Designing a minibinder for a Silvimonas acetyltransferase

The target is a RimJ/RimL family N-acetyltransferase from Silvimonas, possibly a single domain of the full protein.

Target sequence: MHIRRLTPVDAQLYRSLRLAALADSPTSFMPTVQEEIITLTPLELEKRLAPDGHNQVLGAFEDDELVGIIGMVQDHRRKLAHKVLLVGVFVNAQARGKGYATALMNAAINTARAWEGVRQVLLNVRSDNARAKHLYSKLGFKLYGREPDAILVDGTFYDEELMILML

Starting binder, a 67-residue minibinder: MTEEEKKKELKRLEKIMPILEKKILEIAEENHKFRKENGESSEELIKEMIKLVDELYEVEKEAMKLQ

Modelled complex:
């Protein structure tokens, strides 16, 4: 099991796993497959995976296969730069139950600790996703809010819970 | 490769992209129906979708080289 930052050379692997995630868990991710195909062009992939200091995507690898991803977003505006939002956590179905999600989360948290001035890590999770909430609680995340009707899929609204880890 | 050959090949690739995009979306919809019926995604449909996404990426890269 190997966790590392993705760069533009990983763009093809990232795009494939990202679109698979949207197809696999449409209530867990905001864009549809149709929307993301339009936006995740090779140029946009280069931007998303660029070695800029405020946004990163970490990948989990089993041998040479990308099996999991997590995004990290830090706002560059001074008043908000002490916060890192974790987004887009996904592990391939065949790799689930092997500790990859925990490894990705720990790597992201450790990365955030190393960033200057970062004091807290935040995430949103579907209110009915007991497995993910249990994992995040075990990692020290605490519930601080709930967004009613946060996402609409097939005519059904889903609430999201807002969780925070103080570093 | 001449400029005329580049323009012809670019047009060919640009016709292929929406075909691949449509196929990917059709598989995503088929997997959506499978999920509704079975409670989880079809491994075979997801693998097929990934292969088409990989093919689309290669076509897009080649088109970028010809610009």
């Amino acid at each position: 099991m190997h966790i590392r930052r993705l760069t533009p050379v990983d763009a093809q692997l990232y795009r494939s796993l990202r679109l698979a995630a949207l197809a696999d868990s449409p209530t867990s991710f905001m864009p549809t497959v149709q929307e993301e195909i339009i936006t995740l062009t090779p140029l946009e992939l280069e931007k998303r995976l660029a070695p800029d200091g405020h946004n990163q995507v970490l990948g989990a690898f089993e041998d040479d296969e990308l099996v999991g991803i997590i995004g990290m977003v830090q706002d560059h505006r001074r008043k908000l730069a002490h916060k890192v939002l974790l987004v887009g956590v996904f592990v391939n179905a065949q790799a689930r139950g092997k500790g990859y999600a925990t490894a990705l989360m720990n790597a992201a948290i450790n990365t955030a600790r190393a960033w200057e001035g970062v004091r807290q890590v935040l995430l949103n999770v579907r209110s009915d996703n007991a497995r993910a909430k249990h994992l995040y609680s075990k990692l020290g995340f605490k519930l601080y809010g709930r967004e009613p009707d946060a996402i609409l899929v097939d005519g059904t609204f889903y609430d999201e819970e807002l969780m925070i880890l103080m570093l | 490769m001449t400029e005329e050959e580049k323009k012809k090949e670019l047009k060919r690739l640009e016709k292929i992209m929406p075909i691949l995009e449509k196929k990917i979306l059709e598989i995503a919809e088929e997997n959506h129906k499978f999920r509704k019926e079975n409670g989880e995604s079809s491994e075979e449909l997801i693998k097929e979708m990934i292969k088409l996404v990989d093919e689309l990426y290669e076509v897009e890269k080649e088109a970028m080289k010809l610009q």

The site is mostly helical, taking in target residues from A11 to L45, along with Q94 and the loop residue D154. The binder meets it with two helices and the loop between them. Every complex here is a computed model, so both the structures and the binding outcomes are predicted rather than measured.

Each variant is made from, and compared with, the parent, meaning the best design so far. Its mutations carry forward only if it becomes the new parent.

What happens with I24L, A28F and Y57L together? In the binder's first helix, I24 touches target I37 and A28 touches target V33, while Y57 in the second lies against target A11, Q12, P42 and L45.

Prediction: Computed affinity falls sharply, and the binder can no longer be placed reliably. Leucine may be too small to replace the tyrosine ring, or phenylalanine may crowd target V33, but the effects cannot be separated.

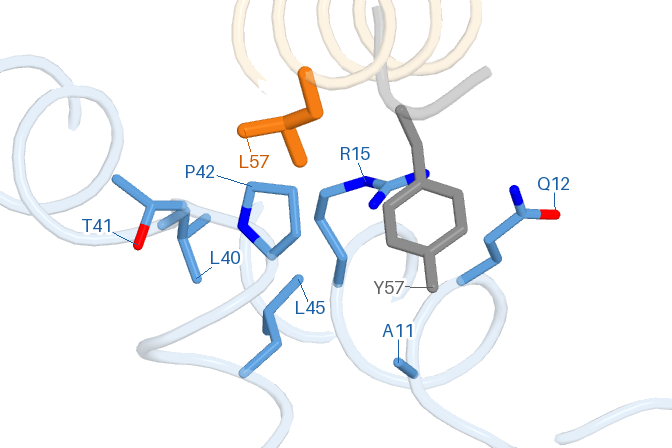
Y57L near target A11, Q12, P42 and L45, with the old side chain gray, the new one orange and target residues blue. Dashes in these pictures mark polar contacts in a single prediction; the text follows the consensus of the predictions, so the two can differ.

What does S41Y do? This serine in the binder's loop hydrogen-bonds to target D24.

Prediction: There is a large fall in predicted affinity, with no dependable binding arrangement. A tyrosine hydroxyl sits much farther from the backbone, so the mutation probably breaks a short hydrogen bond while adding awkward bulk.

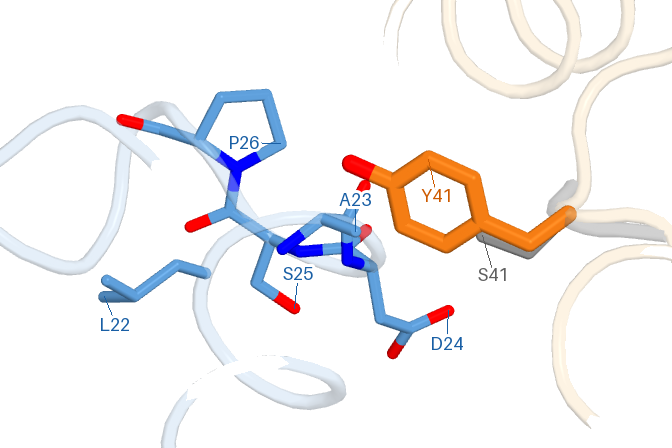
S41Y laid onto the parent's pose, near target A23, D24 and P26.

How does L25W fare? L25, in the binder's first helix, rests against target V33 and Q34.

Prediction: Modelled affinity is essentially unchanged, and the parent stays. Tryptophan keeps touching target Q34 and adds a hydrogen bond to it, but leaves V33, which may amount to an even trade.

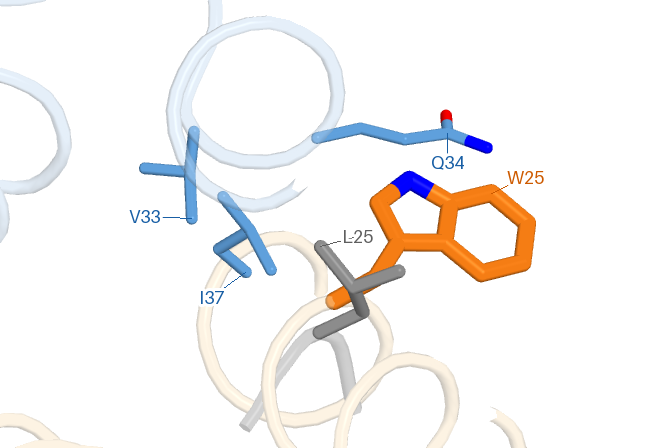
L25W beside target V33, Q34 and I37.

What if the second helix takes E43Y, V53L and E58L? Binder E43 and E58 hydrogen-bond to target Q94 and Q12 respectively, and binder V53 touches target R15, S16 and L19.

Prediction: Expected affinity holds about level, so the parent is kept. Tyrosine still touches target Q94, and binder L53 keeps target S16 and L19. Both glutamate hydrogen bonds disappear, suggesting that they contribute little.

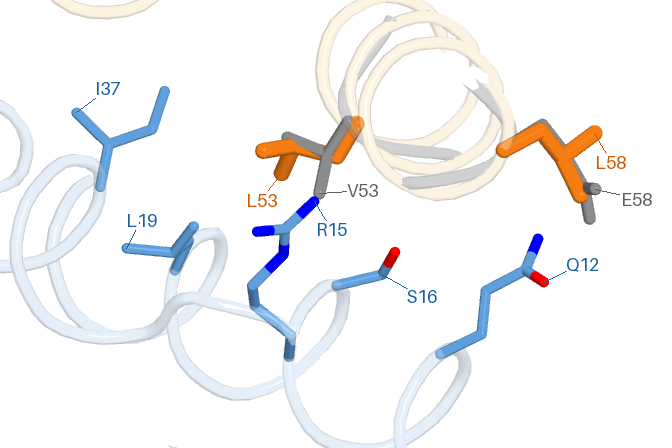
V53L and E58L with target Q12, R15, S16 and L19.

What comes of pairing L25Y with E60R? Binder L25 contacts target V33 and Q34, while E60, in the second helix, forms a salt bridge with target R15 and touches P42.

Prediction: The computed affinity falls. Tyrosine meets target Q34 and I37, and arginine hydrogen-bonds to the backbone of target I37 while touching T41 and P42. Reversing the charge beside target R15 is a plausible cause, though the tyrosine may contribute.

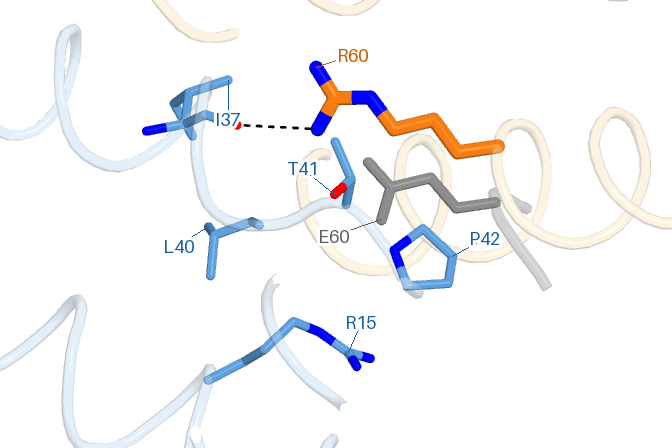
E60R among target R15, I37, T41 and P42.

And L25T with M49D? Binder L25 sits on target V33 and Q34, and M49, in the second helix, covers target L19, A20 and A23.

Prediction: Modelled affinity falls steeply, leaving the binder's position uncertain. Burying a charged aspartate against that nonpolar patch would be costly, although the shorter threonine could also lose useful contact.

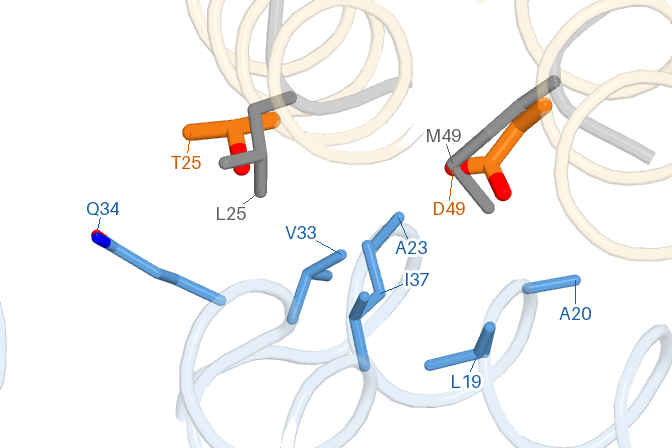
M49D and L25T overlaid on the parent's pose, near target L19, A20, A23, V33 and Q34.

How do E21F, S41H and I46F act together? Binder E21 touches target I37, binder S41 bonds to target D24, and I46, in the second helix, only grazes target A20 and A23.

Prediction: Together they lower predicted affinity. Binder F21 reaches target I37 and I38, and binder F46 meets target L19 and A20. However, histidine touches target D24 without a hydrogen bond, and binder N31 loses its bond to the backbone of target A23. These polar losses may outweigh the added packing.

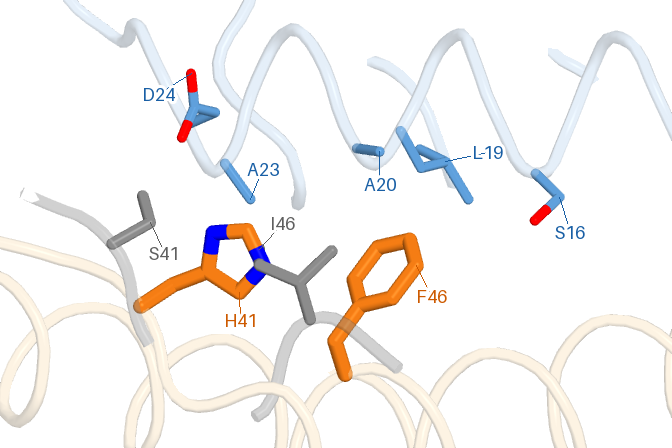
I46F and S41H near target L19, A20, A23 and D24.

What is the effect of E43I alone? The binder's glutamate lies against target Q94 and hydrogen-bonds to it.

Prediction: Little changes in computed affinity, and the parent remains. Isoleucine keeps the contact without the bond, as tyrosine does, so that bond appears dispensable.

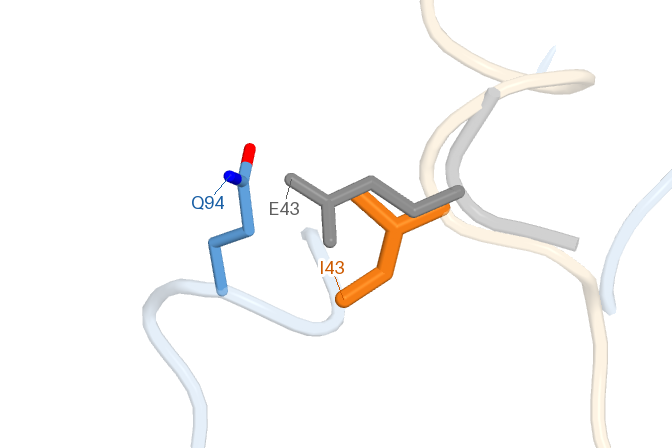
E43I next to target Q94.

What about E60I alone? This binder glutamate pairs with target R15 and leans on target P42.

Prediction: Expected affinity falls a long way, and no trustworthy pose emerges. Isoleucine cannot balance the charge of target R15. Arginine also gives up the salt bridge, but its alternative hydrogen bond may explain why that variant suffers less.

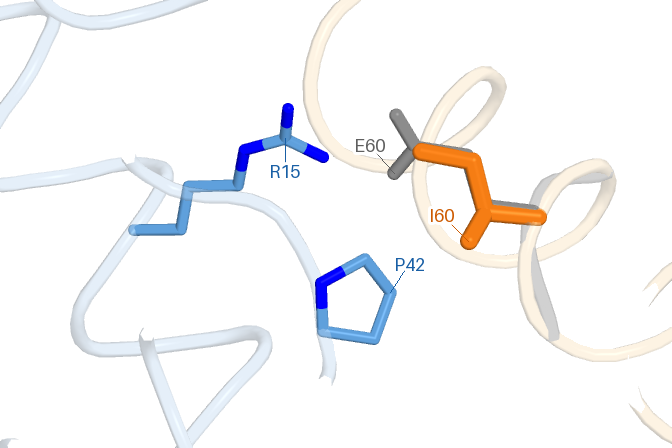
E60I placed on the parent's pose, with target R15 and P42.

Where does M49F lead? The binder's methionine lies across target L19, A20 and A23.

Prediction: Modelled affinity rises, and this variant becomes the parent. Phenylalanine keeps those contacts and extends to target V33, probably filling the nonpolar patch better with its flat, rigid ring. Elsewhere, binder K36 gains a salt bridge with target D154, while binder A28 loses touch with target V33.

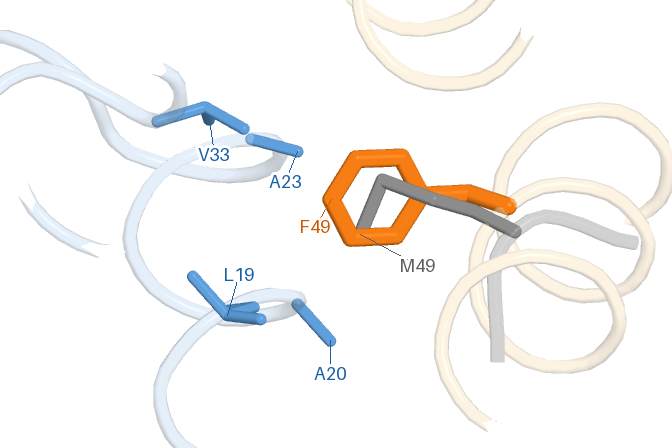
M49F with target L19, A20, A23 and V33.

What follows from I46M and Y57W? In the new parent, I46 touches target A23, and binder Y57 contacts target Q12, R15, P42 and L45.

Prediction: The pair raises predicted affinity, and both mutations are carried forward. Methionine spans target A20 and A23, while tryptophan retains the tyrosine's partners and adds target A11. Broader nonpolar coverage is a likely reason, but neither mutation can be credited alone.

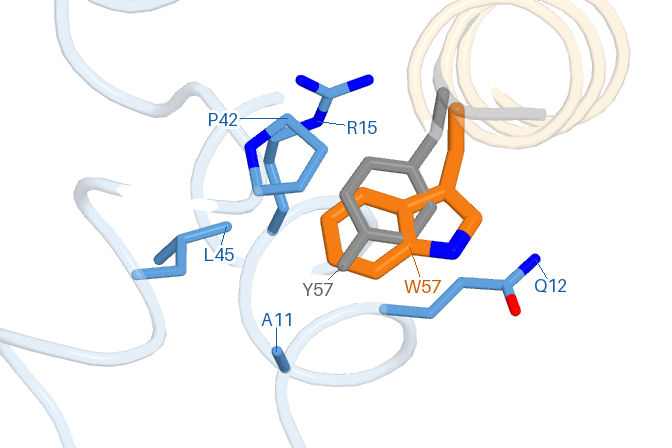
Y57W among target A11, Q12, R15, P42 and L45.

How does the parent respond to P18A, D54N and K61V? Binder P18 has no lasting contact with the target, binder D54 hydrogen-bonds to target S16, and binder K61 touches target P42.

Prediction: Computed affinity rises, making this the parent. Alanine stays off the interface, asparagine only brushes target Q12 and S16, and valine keeps target P42. The contacts do not explain the gain. Removing a proline might steady the first helix, but that change is not tested alone.

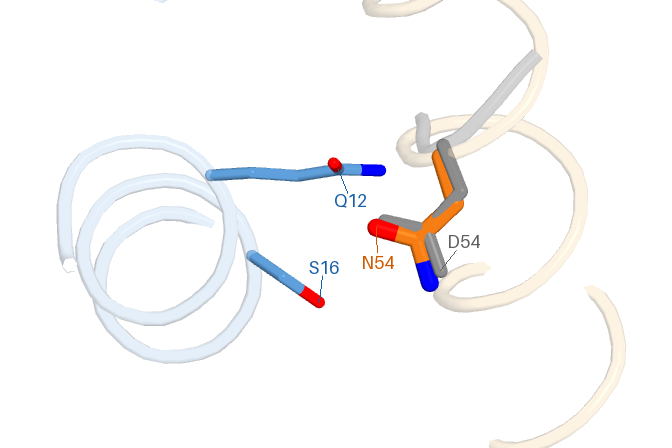
D54N beside target Q12 and S16.

What does M64E bring? This methionine, near the end of the binder's second helix, touches target P42.

Prediction: Expected affinity stays about the same, and the mutation is not kept. Glutamate holds the contact and hydrogen-bonds to the backbone of target L43, a gain perhaps offset by the cost of drawing a charge away from water.

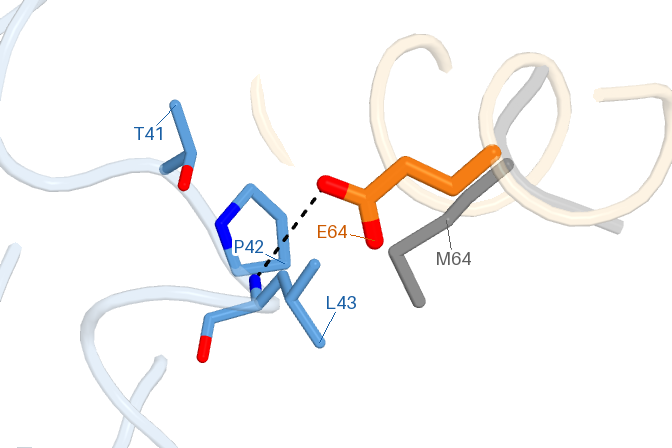
M64E near target T41, P42 and L43.

What if F49I is combined with V53S? Binder F49 covers target L19, A20, A23 and V33, and binder V53 meets target S16 and L19.

Prediction: There is a fall in modelled affinity. Isoleucine reaches only target L19, while serine hydrogen-bonds to target S16 but lets go of L19. The new bond apparently cannot repay the lost nonpolar coverage.

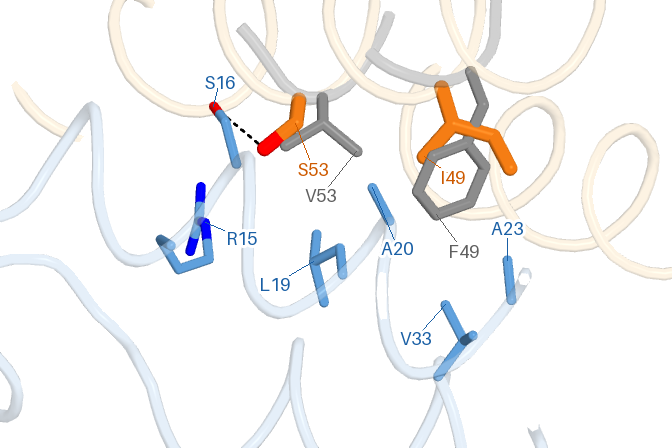
F49I and V53S with target S16, L19, A20, A23 and V33.

How do S41N and F49W fare? Binder S41 supplies the loop's hydrogen bond to target D24, and binder F49 rests on target L19, A20, A23 and V33.

Prediction: Computed affinity falls heavily, and the model finds no convincing placement. Tryptophan may be too large for the patch, asparagine may spoil the loop's geometry, or both.

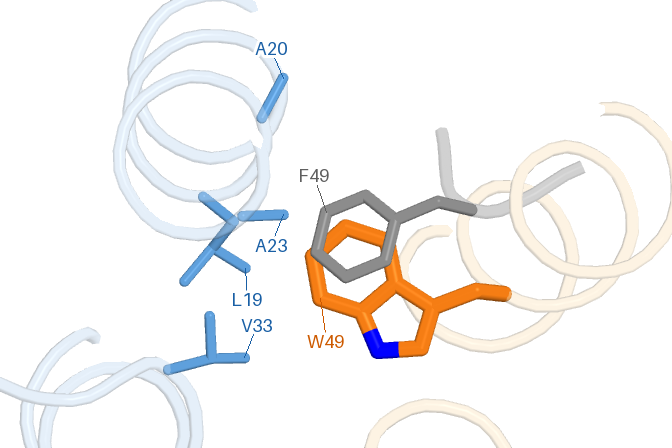
F49W near target L19, A20, A23 and V33.

What happens with H32R and I50V? H32, in the binder's first helix, hydrogen-bonds to target D154, and I50, in the second, touches target A20.

Prediction: The predicted affinity hardly moves, so the parent stands. Arginine makes only faint contact with target D154, valine skims target S16 and A20, and binder K36 loses its salt bridge. These interactions seem to carry little weight.

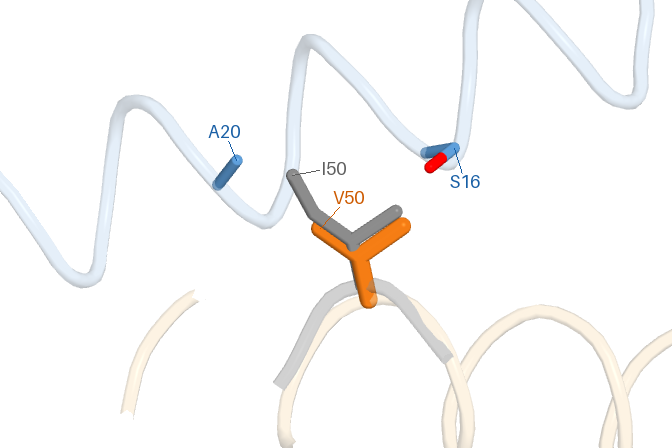
I50V beside target S16 and A20.

What results from F49Y with E58P? Binder F49 lies on target L19, A20, A23 and V33, and the parent's E58 hydrogen-bonds to target Q12.

Prediction: Expected affinity falls. Tyrosine bonds to the backbone of target L19 but loses A20, and proline scarcely reaches target Q12. A hydroxyl may suit the nonpolar patch poorly, and proline may distort the helix beside binder W57. Losing the glutamate's bond is a less likely cause, since the variant containing E58L tolerates that.

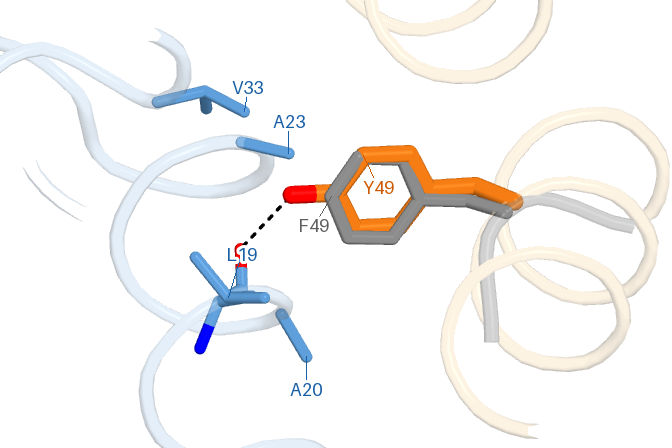
F49Y among target L19, A20, A23 and V33.

What do H32R, I50T and M64E do together? Binder H32 bonds to target D154, while binder I50 and M64 touch target A20 and P42 respectively.

Prediction: Modelled affinity is much as before, and the parent is retained. Arginine and threonine make only glancing contacts, binder K36 loses its salt bridge, and glutamate touches target P42 and L43. This again suggests that these positions tolerate change.

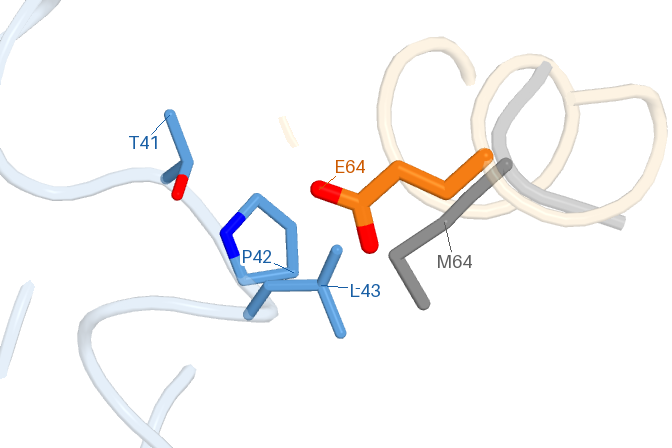
M64E with target T41, P42 and L43.

The best design overall carries P18A, I46M, M49F, D54N, Y57W and K61V. Its predicted affinity is far above that of the starting binder, and its interface is modelled with confidence.

Final sequence: MTEEEKKKELKRLEKIMAILEKKILEIAEENHKFRKENGESSEELMKEFIKLVNELWEVEVEAMKLQ

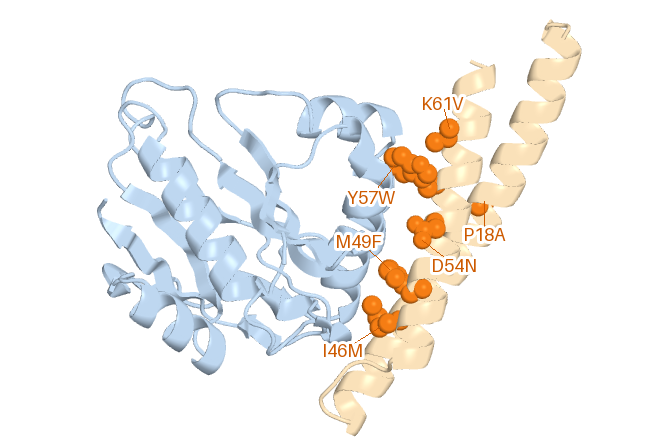
The final complex, with the target pale blue, the binder pale orange and side chains that differ from the start as orange spheres.

What, then, does this target want from a binder? The predictions favor phenylalanine at binder position 49, covering target L19, A20, A23 and V33. They also favor a small serine at 41 to hydrogen-bond to target D24, and glutamate at 60 to pair with target R15. Single mutations support each of these choices. Tryptophan at 57, spanning the target surface around A11 and P42, and methionine at 46, over target A20 and A23, are favored as a pair. Alanine at 18, asparagine at 54 and valine at 61 are supported only as a group.

Binder positions 32, 43, 50 and 64 appear more forgiving, and an extra hydrogen bond does not by itself promise higher predicted affinity. The predictions argue against bulk at 41 and against removing the negative charge at 60. Less certainly, because the mutations come in combination, they also disfavor losing the ring at 57, putting proline at 58, or giving 49 a smaller, more polar or oversized side chain.